# Editing a minibinder against the Hse1 VHS domain

The target is the VHS domain of class E vacuolar protein-sorting machinery protein Hse1 from Schizosaccharomyces pombe.

Target sequence: ATDEKNTKEKWDVIMDACDQLSSTSGDVGRNSIKFLNKRLDTANANIQLLALTLTDAIVKNCKTSIVREISSRTFTDSLLKIASDSTTHNRVRSRIAVLVNEWAEIMKKDPNMSLMQDICEKIRKLDIVDL

Starting binder sequence: SNFLKKLQAYFRVKEAFYSGDKAARREVLREAGAEDLAEEALDADPEVDVDLIDEVRRRYMKRNGIRQ

A model of the two together, with the target as the first chain:
């Protein structure tokens, strides 16, 4: 129990830096999202879960211009591919299913972020069950 | 930017410890100036030894001029 809270607490320290990310140039935002995308594409469940947790913090706390990078074709294609791949650890697939549903709700008001809704529907059809 | 560098450092350290590869762990310890921790770190369980791995990350950032 305390290990999980310690992980969240350290991530809260990194979230303080996320406020700084929100105030920086678009170059930094795009490069940060590209970096997270590469980590997400690494076939290691623990690294993928960490990348997803960081991405979730960005979607929920950062400005629209940065959040829009997460709804990009490259990033959304990675989410769909990983969730669709039967070799992906079920913890990762389950986490993506939950998060994409939440992100699609957040992004639904912005027509420039429609790709998240598209993959959300496809991922729902996969019937991923958290074991 | 400092945030991107912090993000890169965080993943560099985490990836070494989640790899299961002692050579990868030795390399990140050297990059962090934390080779004094090797006896404990090479056999660490990254799900349990969270404080140790965080110490490696802190040293990595300090040695590489990344503000905390």
């Amino acid at each position: 129990a305390t290990d999980e809270k310690n992980t969240k607490e350290k991530w809260d320290v990194i979230m303080d830096a996320c406020d700084q990310l929100s105030s920086t140039s678009g170059d930094v935002g795009r490069n940060s999202i590209k970096f997270l995308n590469k980590r997400l594409d690494t076939a290691n469940a623990n690294i993928q879960l960490l990348a997803l947790t960081l991405t979730d913090a960005i979607v929920k706390n950062c400005k629209t211009s940065i959040v829009r990078e997460i709804s990009s074709r490259t990033f959304t294609d990675s989410l769909l591919k990983i969730a669709s791949d039967s070799t992906t650890h079920n913890r990762v697939r389950s986490r993506i299913a939950v998060l994409v549903n939440e992100w699609a709700e957040i992004m639904k008001k912005d027509p420039n972020m429609s790709l998240m809704q598209d993959i959300c529907e496809k991922i729902r059809k996969l019937d991923i069950v958290d074991l | 930017s400092n945030f991107l560098k912090k993000l890169q450092a965080y993943f560099r350290v985490k990836e070494a410890f989640y790899s299961g590869d002692k050579a990868a762990r030795r390399e990140v310890l050297r990059e962090a100036g934390a080779e004094d921790l090797a006896e404990e770190a090479l056999d660490a369980d990254p799900e349990v030894d969270v404080d140790l791995i965080d110490e490696v990350r802190r040293r990595y950032m300090k040695r590489n001029g990344i503000r905390q």

All structures and binding outcomes here are computed, and none has been measured.

## Step 1: Glutamate in place of Tyr18

Glutamate in place of Tyr18, in the binder's first helix, is predicted to impair binding. The tyrosine rests against target Asn46 and Ile47 and makes a backbone hydrogen bond with Asn44. Glutamate manages only a backbone hydrogen bond with Asn46, and binder Tyr10 shifts from target Leu50 toward Asp12 and Val13. Lost ring packing may explain the cost, and the starting design remains the running best.

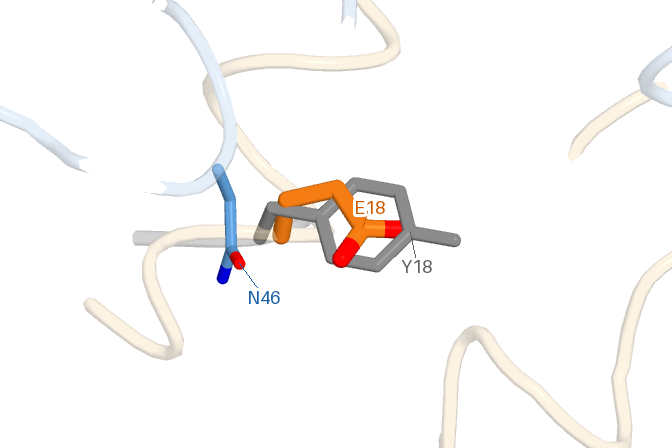
Glutamate (orange) in place of Tyr18 (gray) beside target Asn46 (blue), with the old binder laid onto the new pose. Here and below, any dashes link polar atoms that lie close in one sampled model; the text counts only contacts that most of the models share.

## Step 2: Glutamine in place of Tyr18

Glutamine in place of Tyr18 is predicted to be very damaging. The model cannot place this binder with confidence, so there are no new contacts to read. Presumably a flexible amide cannot stand in for the ring against target Asn46 and Ile47.

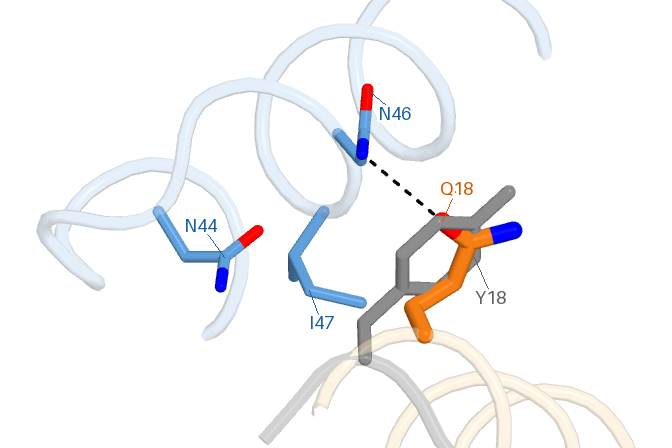
Glutamine in place of Tyr18, with target Asn44, Asn46 and Ile47.

## Step 3: Valine in place of Lys6

Valine in place of Lys6 is predicted to be tolerated, with no real gain. This first-helix lysine has no steady partner, whereas valine meets target Val13. Contacts elsewhere come and go, including a loss of packing between binder Tyr10 and target Leu50, and the effects may cancel. The edit is not kept.

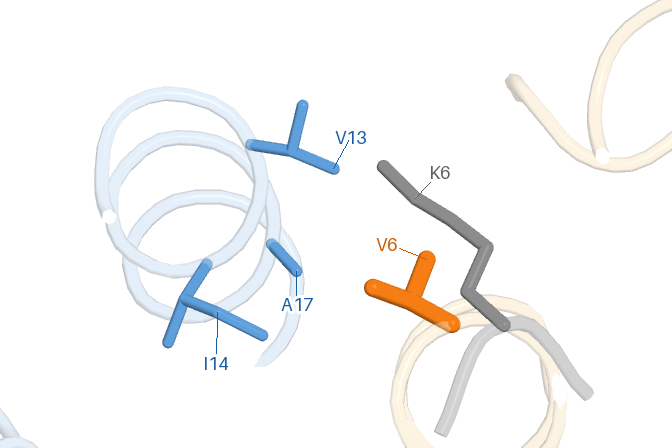
Valine in place of Lys6, with target Val13, Ile14 and Ala17.

## Step 4: Methionine in place of Tyr10, glutamate in place of Lys62

Methionine in place of Tyr10, together with glutamate in place of Lys62, is expected to leave affinity about the same. In the first helix, methionine lies against target Leu50 as tyrosine does. Position 62, in the fourth helix, has no consistent target contact with either charge. Neither edit is carried forward from this step.

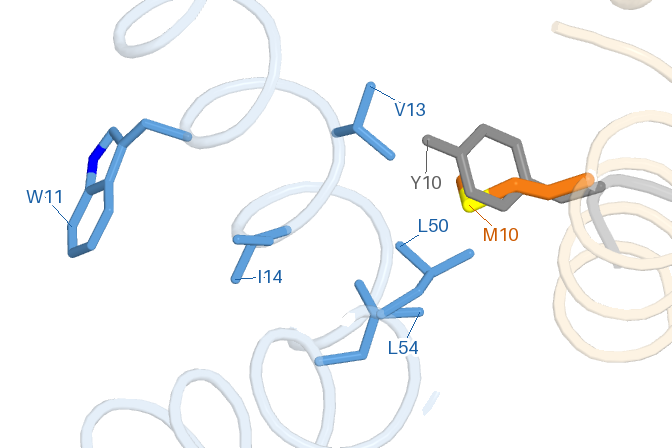
Methionine in place of Tyr10, with target Val13, Leu50 and Leu54.

## Step 5: Glutamine in place of Phe3, tryptophan in place of Glu15

With glutamine in place of Phe3 and tryptophan in place of Glu15, the design is far less likely to bind, by the model. In the running best, Phe3 touches target Ala17 and Leu21, while Glu15 forms a salt bridge with target Arg39. The variant has no reliable pose. Losing either the hydrophobic ring or the charge could be responsible, and this step cannot separate them.

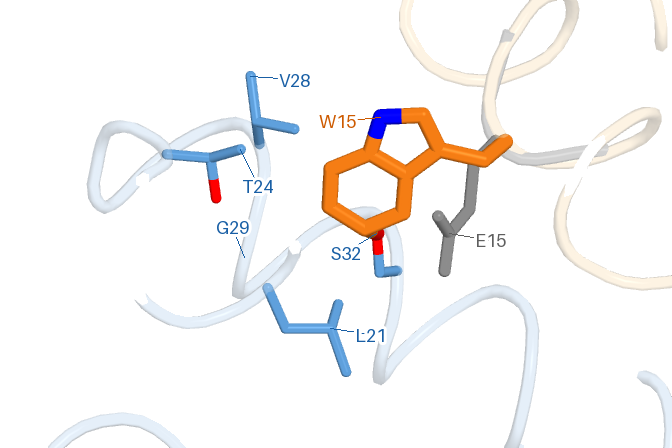
Tryptophan in place of Glu15, with target Leu21, Val28 and Ser32 and the old binder laid onto the new pose.

## Step 6: Histidine in place of Phe3

Histidine in place of Phe3 makes little difference to predicted binding. Near the start of the first helix, the new ring keeps the contacts with target Ala17 and Leu21 and adds Gln20, which suggests that this site accepts some polarity. The starting design is still the running best.

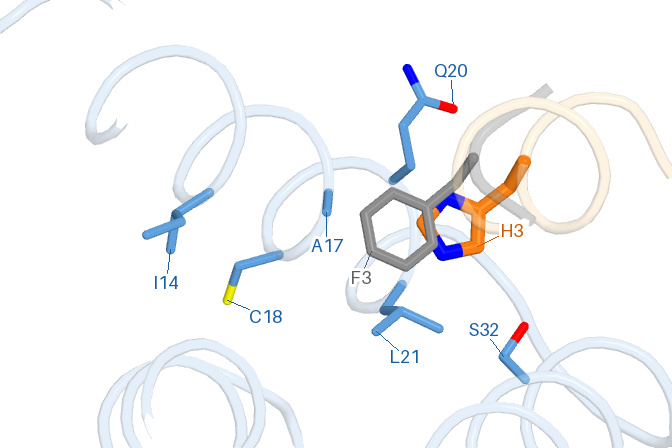
Histidine in place of Phe3, with target Ala17, Gln20 and Leu21.

## Step 7: Methionine in place of Tyr10, glutamate in place of Tyr18

Methionine in place of Tyr10, combined with glutamate in place of Tyr18, is predicted to improve binding. Position 10 trades target Leu50 for Val13 and Leu54, a hydrophobic pair suited to a flexible, nonpolar side chain. Glu18 gives up the tyrosine's contacts with target Asn44 and Ile47 but rests on Asn46 and hydrogen-bonds to it. Binder Glu47, in a loop, also bonds to that asparagine.

Glu18 alone is unfavorable in step 1, and Met10 shows no benefit in step 4, so the two seem to depend on each other, perhaps by letting the helix settle differently. This becomes the running best.

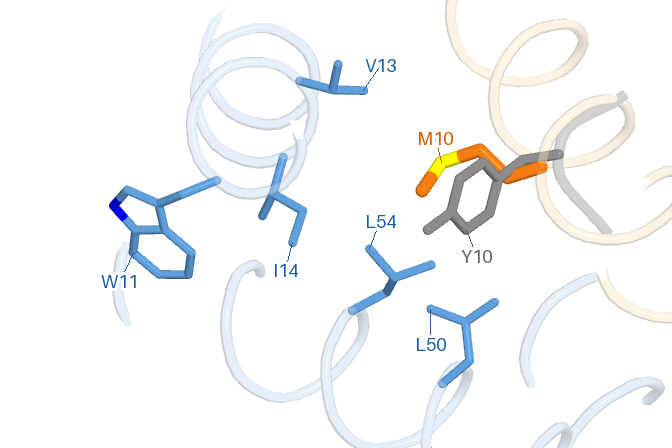
Methionine in place of Tyr10, with target Val13, Leu50 and Leu54.

## Step 8: Lysine in place of Gln8

Lysine in place of Gln8 is predicted to be tolerated but no better. Both side chains lean on target Phe35 from the first helix, probably through their aliphatic stems. A salt bridge between binder Lys6 and target Asp16 disappears without an evident net cost. Gln8 stays.

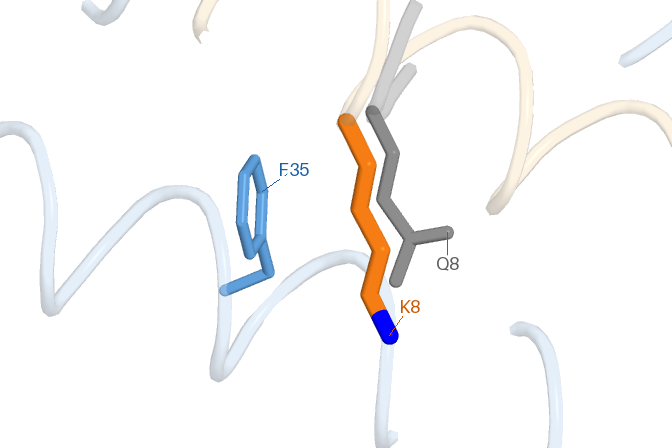
Lysine in place of Gln8, beside target Phe35.

## Step 9: Isoleucine in place of Glu15

Isoleucine in place of Glu15 is expected to reduce affinity sharply. The glutamate pairs with target Arg39 and touches Ile47, and without it the model finds no convincing arrangement. A branched hydrocarbon offers arginine no countercharge, so the missing salt bridge is the likely cause.

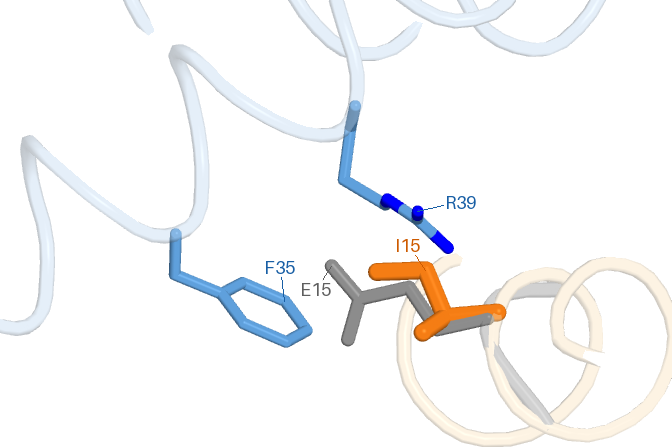
Isoleucine in place of Glu15, with target Phe35 and Arg39 and the old binder laid onto the new pose.

## Step 10: Tyrosine in place of Phe11

Tyrosine in place of Phe11 is predicted to diminish binding greatly. From the middle of the first helix, Phe11 sits among target Phe35, Leu36, Arg39, Ile47, Leu50, Ala51 and Leu54. Adding just a hydroxyl leaves the pose uncertain. This largely nonpolar pocket probably lacks either room or a hydrogen-bond partner for it.

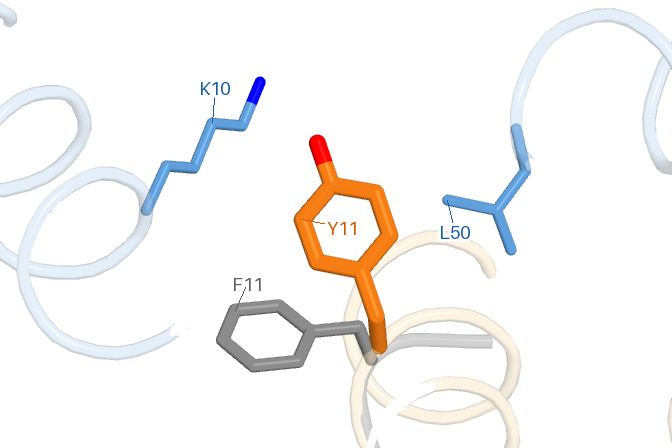
Tyrosine in place of Phe11, with target Lys10 and Leu50 and the old binder laid onto the new pose.

## Step 11: Isoleucine in place of Ser19

Isoleucine in place of Ser19 is predicted to boost binding greatly. Serine, at the far end of the first helix, makes no lasting contact. Isoleucine reaches target Asn44, and neighboring binder Glu18 now touches target Ile47. The larger side chain plausibly seats this end of the helix more snugly, and it joins Met10 and Glu18 in the running best.

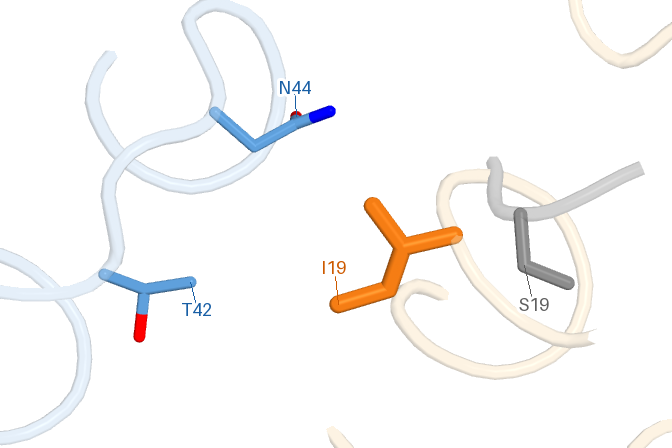
Isoleucine in place of Ser19, with target Thr42 and Asn44.

## Step 12: Lysine in place of Gln8

Lysine in place of Gln8, now alongside Ile19, again leaves predicted binding essentially unchanged. The contact with target Phe35 persists, while binder Leu4 moves from that ring to target Ser32. Amide and amine appear to serve equally well here, and the edit is not kept.

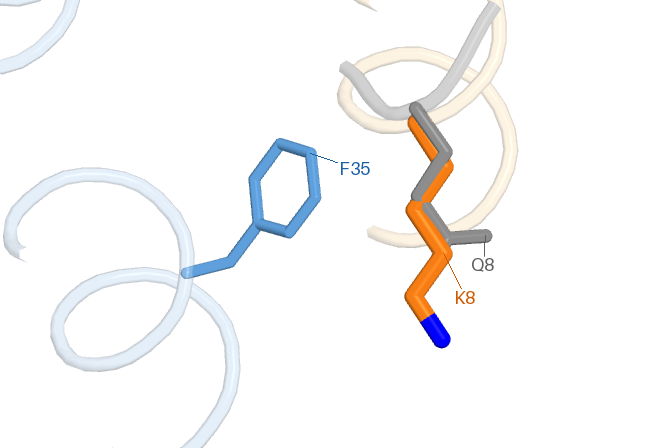
Lysine in place of Gln8, with target Phe35.

## Step 13: Tyrosine in place of Glu47

Tyrosine in place of Glu47 is expected to reduce affinity. This loop position keeps its hydrogen bond to target Asn46 and adds packing against it, while the binder's first two residues gain hydrogen bonds to target Gln20. The contacts do not explain the decline. Glu47 stays.

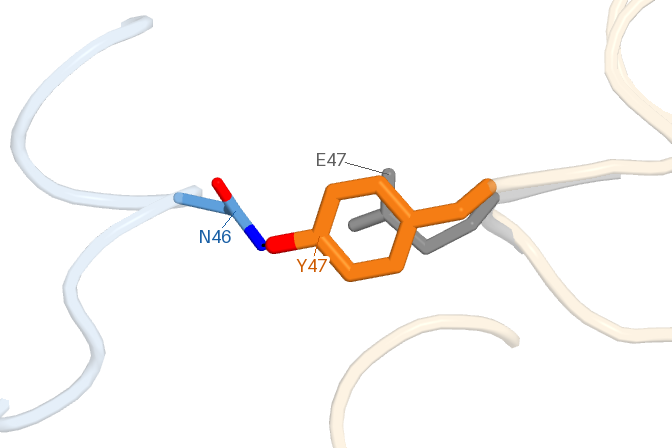
Tyrosine in place of Glu47, beside target Asn46.

## Step 14: Threonine in place of Ile19

Threonine in place of Ile19 is predicted to be severely damaging. Threonine is also branched, but smaller and more polar, and it loses the contact with target Asn44. Binder Phe3, Leu7 and Met10 shed some packing, and like charges approach: binder Lys14 near target Lys10, and binder Glu47 near target Asp3. As with serine, too little nonpolar bulk seems to leave the helix less well seated.

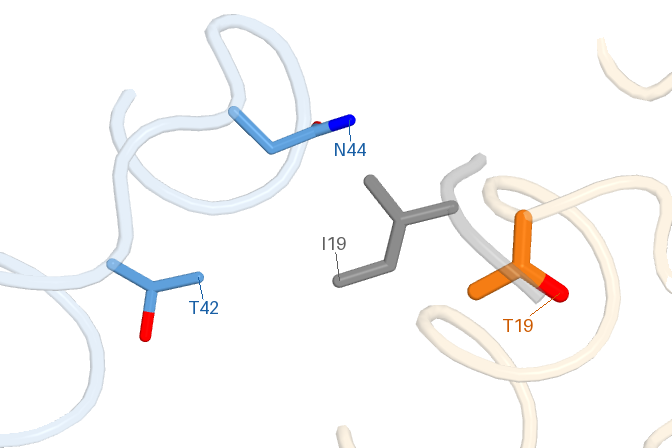
Threonine in place of Ile19, with target Thr42 and Asn44.

## Step 15: Glutamine in place of Glu18

Glutamine in place of Glu18 makes the design less likely to bind, by the model. The hydrogen bond to target Asn46 survives, but both this residue and binder Lys14 lose touch with target Ile47, and Lys14 comes close to target Lys10. The carboxylate may help position Lys14, one helical turn away, as a neutral amide cannot. Glu18 is retained.

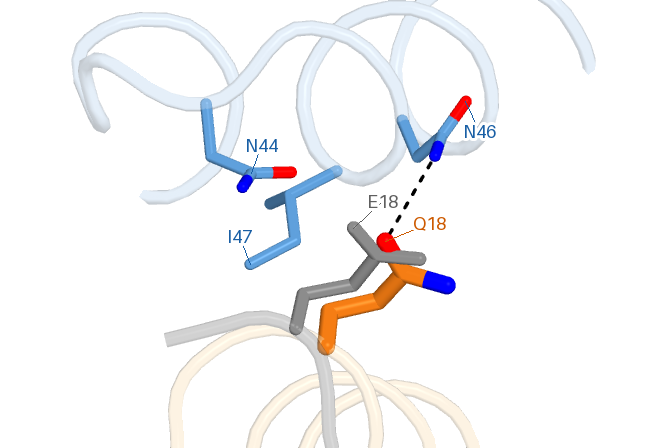
Glutamine in place of Glu18, with target Asn44, Asn46 and Ile47.

## Step 16: Leucine in place of Phe3

Leucine in place of Phe3 is predicted to be advantageous. Phenylalanine contacts target Ala17, Leu21, Ser32 and Ile58, whereas leucine lies against Asp16 and Ala17 and makes a backbone hydrogen bond with Gln20. Binder Ser1 also bonds to that glutamine. The smaller side chain may let the binder's amino terminus form polar contacts worth more than the lost packing. This becomes the running best.

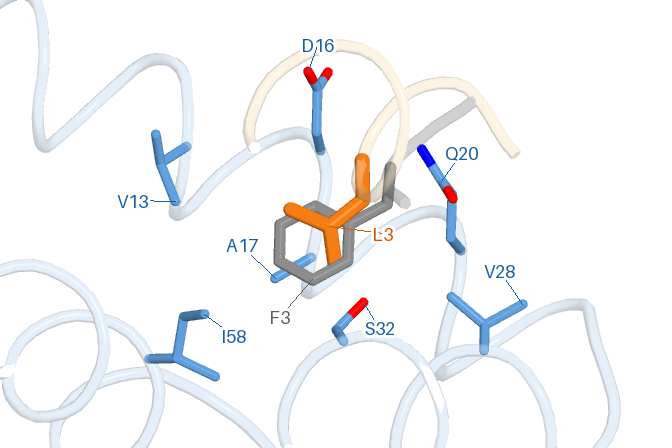
Leucine in place of Phe3, with target Asp16, Ala17, Gln20, Ser32 and Ile58.

## Step 17: Isoleucine in place of Phe11, alanine in place of Gln68

Isoleucine in place of Phe11, with alanine in place of Gln68, is predicted to impair binding severely, and no trustworthy pose emerges. Gln68, the binder's last residue, only grazes target Asp12, while Phe11 fills the pocket around target Leu36 and Leu50. Loss of the ring is the likelier cause, although neither edit is tested alone.

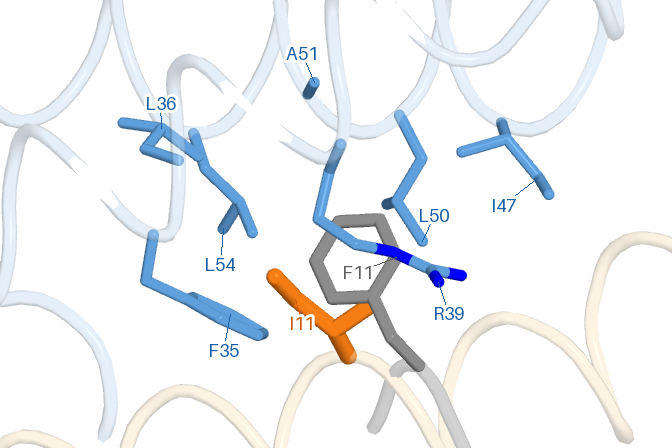
Isoleucine in place of Phe11, with target Phe35, Leu36, Arg39, Ile47, Leu50, Ala51 and Leu54.

## The overall best design

The design from step 16 is the overall best and is predicted to bind far better than the start. It carries leucine in place of Phe3, methionine in place of Tyr10, glutamate in place of Tyr18 and isoleucine in place of Ser19, and its interface is modelled with confidence.

Final binder sequence: SNLLKKLQAMFRVKEAFEIGDKAARREVLREAGAEDLAEEALDADPEVDVDLIDEVRRRYMKRNGIRQ

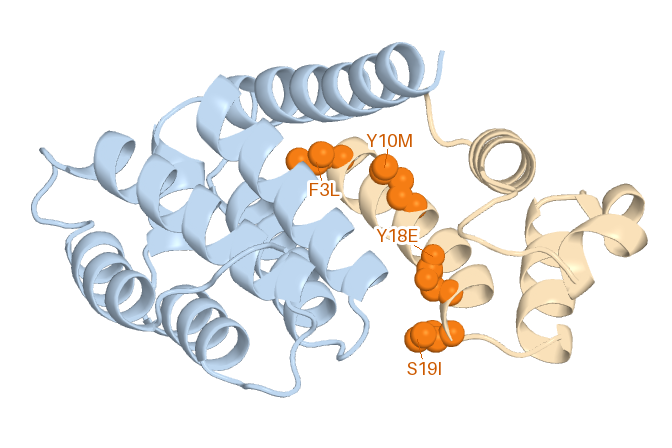
The final complex, with the target pale blue, the binder pale orange and the side chains that differ from the start as orange spheres.

## What this target wants from a binder

The predictions favor an interface carried by the binder's first helix, with Phe11 in the target's hydrophobic pocket and Glu15 paired with target Arg39. They favor nonpolar bulk at position 19, where isoleucine meets target Asn44, and leucine at position 3, near target Ala17 and Gln20. Met10 against target Val13 and Leu54 and Glu18 against target Asn46 are favored as a pair, with binder Glu47 also bonding to that asparagine. Binder positions 6 and 8 tolerate the alternatives tried.

The predictions argue against a hydroxyl on Phe11, and probably against removing its ring. They also disfavor isoleucine at binder position 15, glutamine at 18, a small polar residue at 19 and tyrosine at 47.